Client: A glutamate sits where a loop runs into a tyrosine-rich helix of integrase, our target. What does that surface want from a 79-residue minibinder?

Target: MSKPFDMELFLGGVLSGSYSTRQRHLRQAKAIQVAIFNRWHKDNPWAWQQKHLAWFLNHHVNSYAESTRYYYLLTIHFLTLRLGKPWRFEG

Starting binder: PPLSKKARSRRRMIERAIRKVKKKIAKLSKKDRKKLNKLLKKLEKKFEESPGMTKKEYDDIADAVTEIDEAIGAAKKKQ

Folding the sequences together gives this model.
Amino acid sequence: MSKPFDMELFLGGVLSGSYSTRQRHLRQAKAIQVAIFNRWHKDNPWAWQQKHLAWFLNHHVNSYAESTRYYYLLTIHFLTLRLGKPWRFEG
Amino acid sequence: PPLSKKARSRRRMIERAIRKVKKKIAKLSKKDRKKLNKLLKKLEKKFEESPGMTKKEYDDIADAVTEIDEAIGAAKKKQ
């Protein structure tokens, strides 16, 4: 994949907080995008389902410190907000 | 002066996070341990300099924990 779906443009209207906070969420969203693409070849979040994000949480972030996992949950919340989906995930 | 309930909770959360990342760093290669221990020392210094653990201090320290967690994950993928 030479140029992935533009996550920065996609999330630009929903991310909030300081510049550094927004950059962390963007970095994490890109990490989620890469992981989902590597597993299902879906780099476009409009094609994602709840199971893709749940898989990422269980496979990639379950070993992280509680604060790190919390930040990934916030990033996923911004993704679902932008997608307009009512998906909920375990804290 | 005594810490508030919120400040004590913030400190306990960071203490747990530090213990967890120390354990994970110990399992890395010698080269990666040296790199990650430098980041860990900076994190621990910031924690020691934040005895009152305001919301802002907590957020800054939690961000540093996140960066270490992600760097550990990247190091494991290279192995």

Consultant: The structures here are computed, so every effect on binding is a prediction rather than a measurement.

Client: The first trial is A62->N + D69->V, in binder helix 3. What do the original residues touch?

Consultant: The starting binder has no reliable placement, so its contacts are unknown. The pair is predicted to impair binding. The variant cannot be placed either, which leaves the loss unexplained.

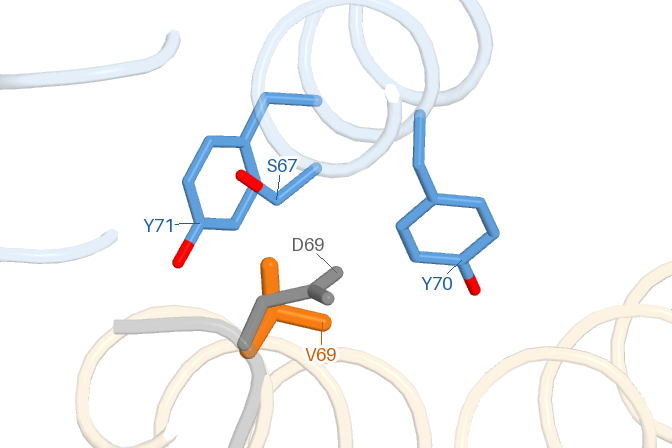
D69->V near target S67, Y70 and Y71, with the old binder overlaid on the new pose, the old side chain gray, the new one orange and target residues blue. Throughout, dashed lines are the polar contacts of just the one model drawn; the text follows the consensus of the predictions, so the two can differ.

Client: And A17->D + K22->R, in helix 1 of that same starting binder?

Consultant: The modelled interaction gets stronger, and this becomes the current lead. Binder D17 lies against target A65 and E66, hydrogen bonding to S67 and to the backbone of E66 and S67. Aspartate plausibly caps the exposed amides at the start of that helix, despite the nearby glutamate's like charge. Binder R22 makes no lasting contact, though the paired edits prevent assigning credit.

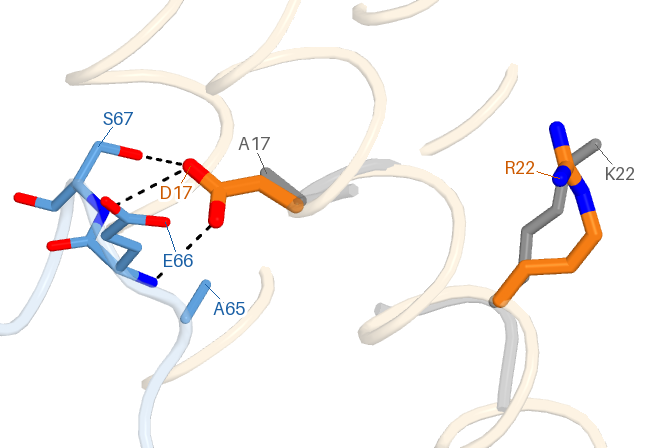
A17->D + K22->R, with target A65, E66 and S67.

Client: What if D17->F replaces those hydrogen bonds with a ring?

Consultant: That variant is far less likely to bind, by the model, and has no dependable pose. Phenylalanine probably crowds the helix start while offering its amides no partner.

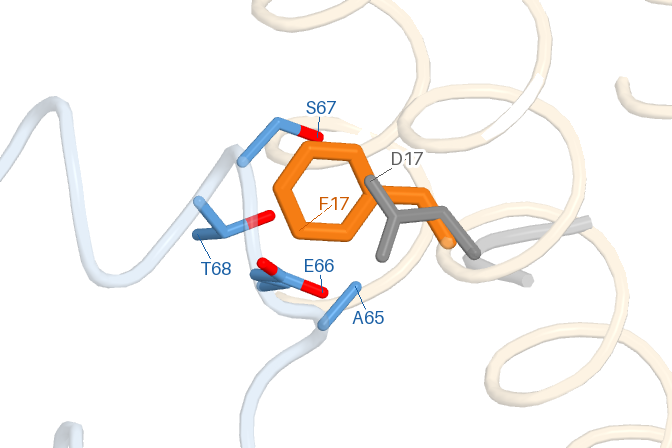
D17->F overlaid on the earlier pose, beside target A65, E66, S67 and T68.

Client: And D17->G, removing that side chain altogether?

Consultant: Predicted binding is about unchanged, so D17 stays. G17 only grazes target A65. Binder K20 now rests on target S63 and Y64, and binder T66 hydrogen bonds to target T68, while binder D59 loses its bond to target Y71. The gains may offset the missing cap.

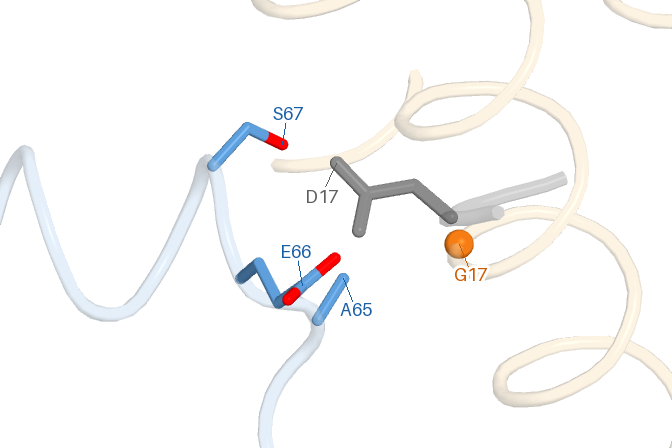
D17->G, with target A65, E66 and S67.

Client: In helix 3, binder E70 hydrogen bonds to target Y72. How does E70->Y fare?

Consultant: The calculation strongly disfavors it, and the placement becomes uncertain. A bulky ring may fit poorly where the flexible acid sits.

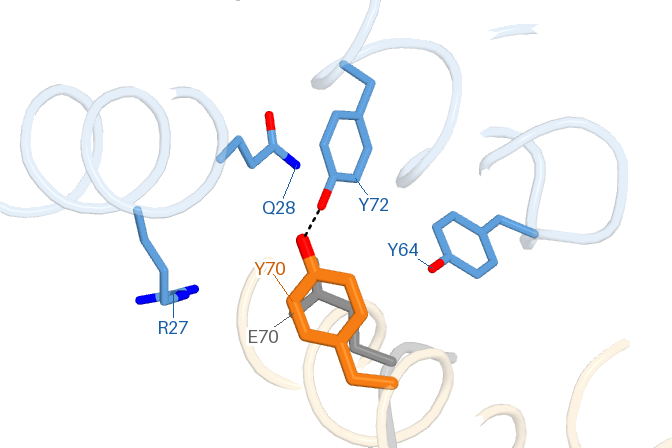
E70->Y, with target R27, Q28, Y64 and Y72.

Client: What about M13->R + D17->S? Both original residues touch target E66 and S67.

Consultant: The variant is predicted to bind much more weakly, with no settled pose. Lost methionine packing or a poorer helix cap could be responsible; this trial cannot separate them.

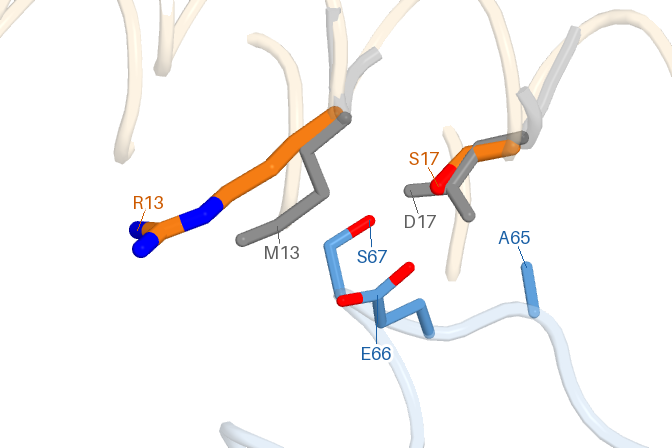
M13->R + D17->S overlaid on the earlier pose, near target A65, E66 and S67.

Client: Binder K20 hydrogen bonds to the backbone of target Y64, and binder D59 to target Y71. What does K20->R + D59->H do?

Consultant: The modelled interaction gets far weaker, and no clear arrangement emerges. Both replacements are bulkier, so either might upset a hydrogen bond's geometry.

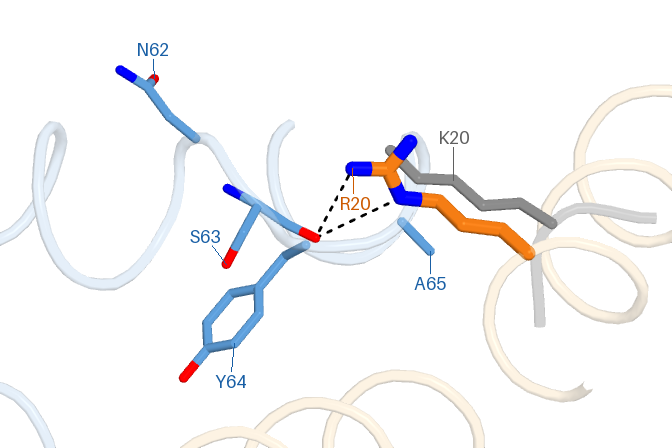
K20->R, with target N62, S63, Y64 and A65.

Client: Next is Y58->E + D69->W. What is there beforehand?

Consultant: Binder Y58 brushes target S67 and Y71. Binder D69 sits against target Y64 and T68, hydrogen bonding to T68 and the A65 backbone. The pair is predicted to impair binding severely, leaving no trustworthy pose. Tryptophan may overfill that polar niche, although the other edit could contribute.

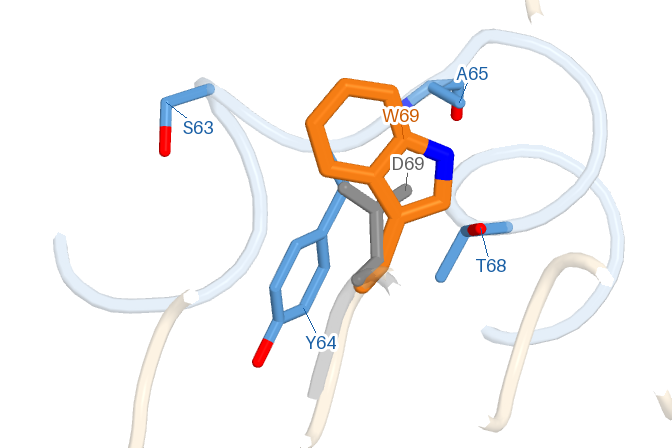
D69->W overlaid on the earlier pose, with target S63, Y64, A65 and T68.

Client: And D69->A alone, in that same niche?

Consultant: By the model, it is much less likely to bind, and its position is unresolved. Alanine adds no bulk, which suggests that the aspartate's own contacts matter.

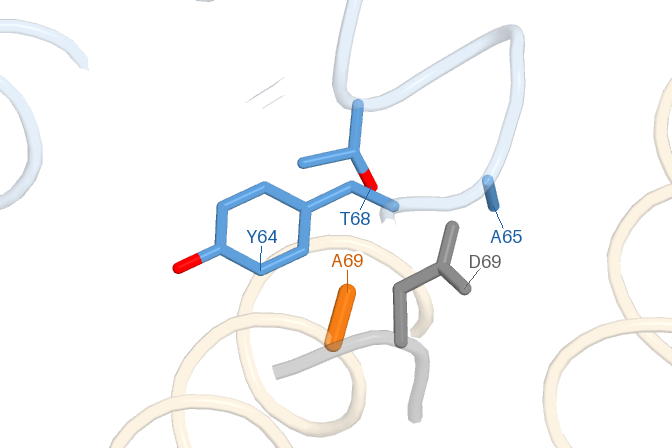
D69->A, with target Y64, A65 and T68.

Client: How about M13->Y, where methionine lies across target E66 and S67?

Consultant: It is disfavored by the calculation, with no convincing placement. Flexible methionine may follow that surface more closely than a rigid ring can.

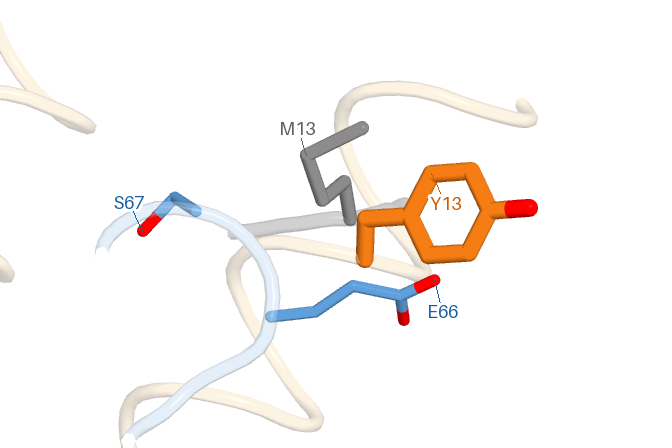
M13->Y, with target E66 and S67.

Client: Binder T66 rests on target T68. What happens with T66->E?

Consultant: The design is predicted to bind more tightly and becomes the current lead. Binder E66 forms salt bridges with target R24 and R27, hydrogen bonds to Q28 and still touches T68. The backbone of binder A62 gains a bond to target R24, while binder E70 loses its bond to target Y72. Glutamate apparently has the reach and charge to engage this basic patch.

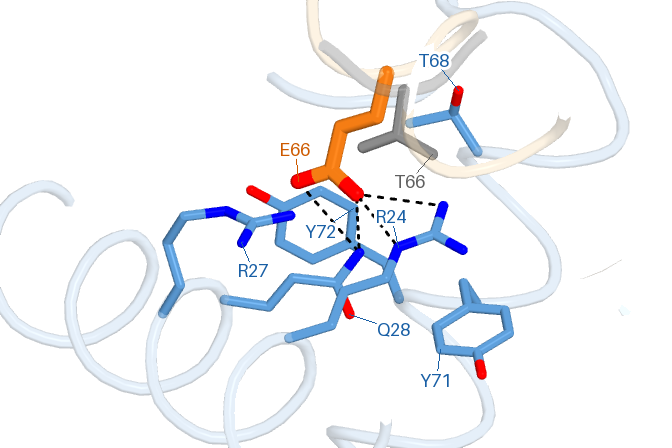
T66->E, with target R24, R27, Q28 and T68.

Client: Binder Y58 now just skims target S67. What about Y58->F?

Consultant: That edit is predicted to improve binding and joins the current lead. F58 settles against target Y71. Without its hydroxyl, the ring may sit more comfortably beside that aromatic neighbor.

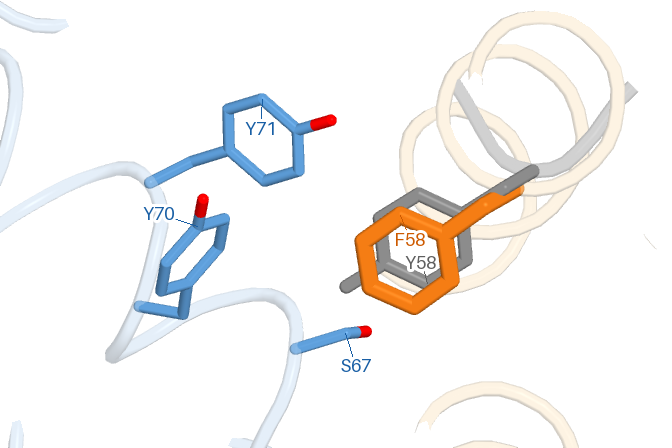
Y58->F, with target S67, Y70 and Y71.

Client: Then D59->V + E66->Q? Binder D59 bonds to target Y71, and binder E66 engages target R24, Q28 and T68.

Consultant: The modelled interaction gets weaker. Q66 keeps the Q28 and T68 contacts but lacks the salt bridge to R24. V59 gives up the Y71 bond, though its backbone bonds to R24. Removing negative charge near the target's arginines is a likely cost, but neither edit is tested alone.

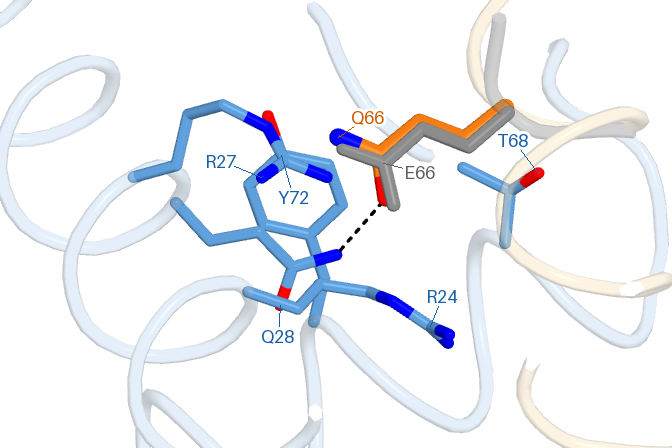
E66->Q, with target R24, R27, Q28 and T68.

Client: Binder R11, in helix 1, has no persistent target contact. What does R11->A give?

Consultant: The variant is predicted to bind more weakly. A11 has no regular partner either, and binder K20 gains a bond to the backbone of target S63. These contacts do not explain the loss.

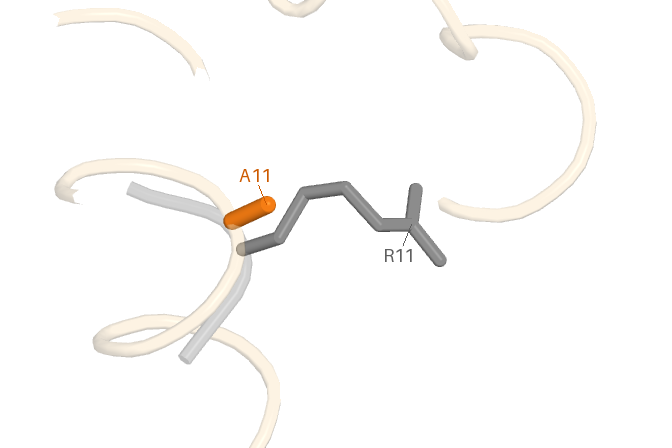
R11->A, with no target residue near enough to draw.

Client: Binder K76, in helix 3, also lacks a steady partner. And K76->R?

Consultant: The calculation has no real preference, so K76 stays. Binder K20 again picks up the target S63 backbone. R76 keeps the charge and remains unengaged, which may be why little changes.

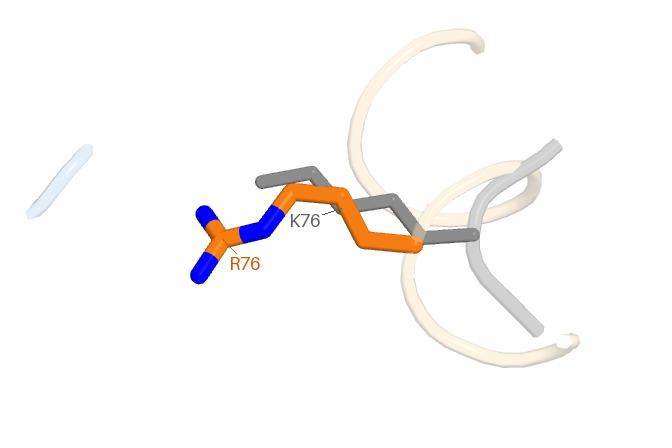
K76->R, with no target residue close enough to show.

Client: What of A62->W + D69->T? Binder A62 touches target Y71 and bonds through its backbone to R24; binder D69 holds target Y64, A65 and T68.

Consultant: The pair is heavily disfavored by the calculation, and no reliable pose remains. Tryptophan may be too large for alanine's space, threonine may fail to replace the carboxylate, or both.

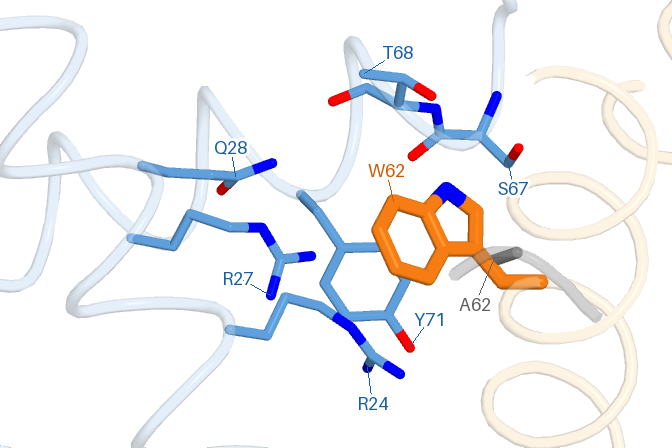
A62->W, with target R24, T68 and Y71 among its neighbors.

Client: Binder K24 hydrogen bonds to the backbone of target S63. What follows from K24->D?

Consultant: Predicted binding holds about level, and the current lead keeps K24. D24 scarcely reaches S63, and binder D17 loses its packing against target E66. Binder K20 shifts its bond from the target Y64 backbone to that of S63 and leans on Y64 and A65, perhaps compensating.

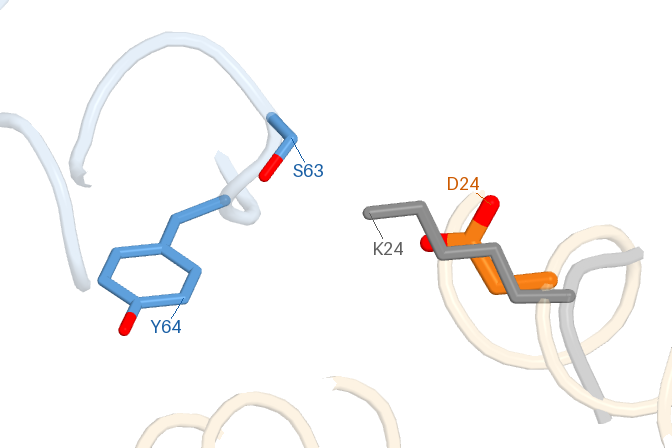
K24->D, with target S63 and Y64.

Client: Binder D17 still bonds to target E66 and S67. How does D17->E fare, with the same charge on a longer chain?

Consultant: It is predicted to bind far more weakly, without a credible pose. The extra methylene probably carries the carboxylate out of capping position.

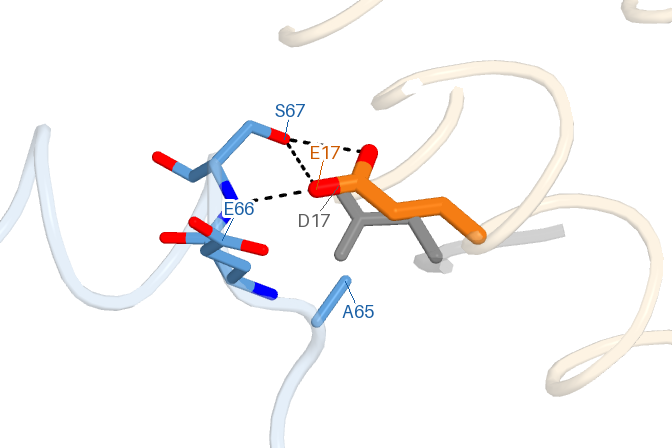
D17->E, with target A65, E66 and S67.

Client: And D17->N, offering those partners a similar shape without the charge?

Consultant: The modelled interaction gets much weaker. N17 keeps the packing and the bonds to target S67 and the E66 backbone, but loses the S67 backbone bond. At target R24, binder A62's backbone bond and binder D63's packing disappear, while binder D59 gains a backbone bond. A neutral amide may cap poorly. Since glycine is tolerated, an ill-matched side chain seems to cost more here than having none.

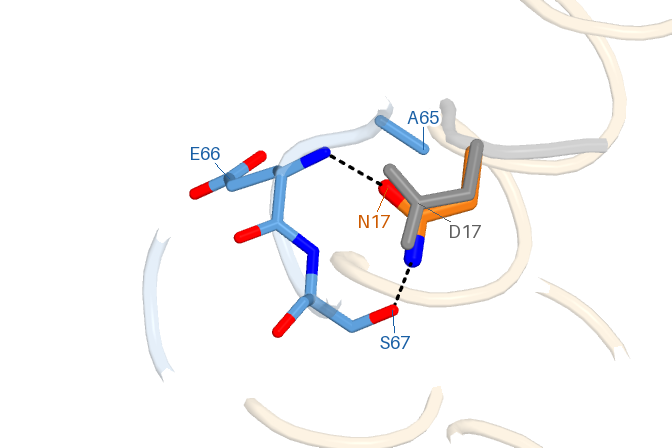
D17->N, with target A65, E66 and S67.

Client: Which design comes out best overall?

Consultant: The one carrying A17->D + K22->R + Y58->F + T66->E. By the model, it is far more likely to bind than the start, and its interface is confidently predicted.

Final binder: PPLSKKARSRRRMIERDIRKVRKKIAKLSKKDRKKLNKLLKKLEKKFEESPGMTKKEFDDIADAVEEIDEAIGAAKKKQ

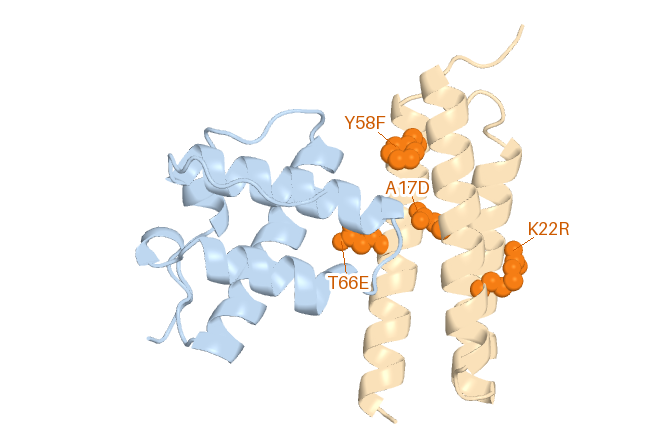
The final complex, with the target pale blue, the binder pale orange and side chains that differ from the start as orange spheres.

Client: So what does this target want from a binder?

Consultant: The predictions favor precisely placed acids. On binder helix 1, that means aspartate at 17, facing the backbone of target E66 and S67, with glycine a tolerated alternative. Nearby, flexible binder M13 supplies packing, binder R16 forms a salt bridge with target E66, and binder K20 reaches the target's loop.

On helix 3, they favor glutamate at 66, joining binder D63 at the target's R24 and R27 patch, and aspartate at 69 for target T68 and the A65 backbone. Target Y71 is met by phenylalanine at binder 58, aspartate at 59 and a small alanine at 62.

The predictions argue against phenylalanine, glutamate or asparagine at binder 17, tyrosine at 13 or 70, and alanine at 69. They also disfavor trimming binder R11 to alanine, so a residue without visible contacts is not automatically free to change.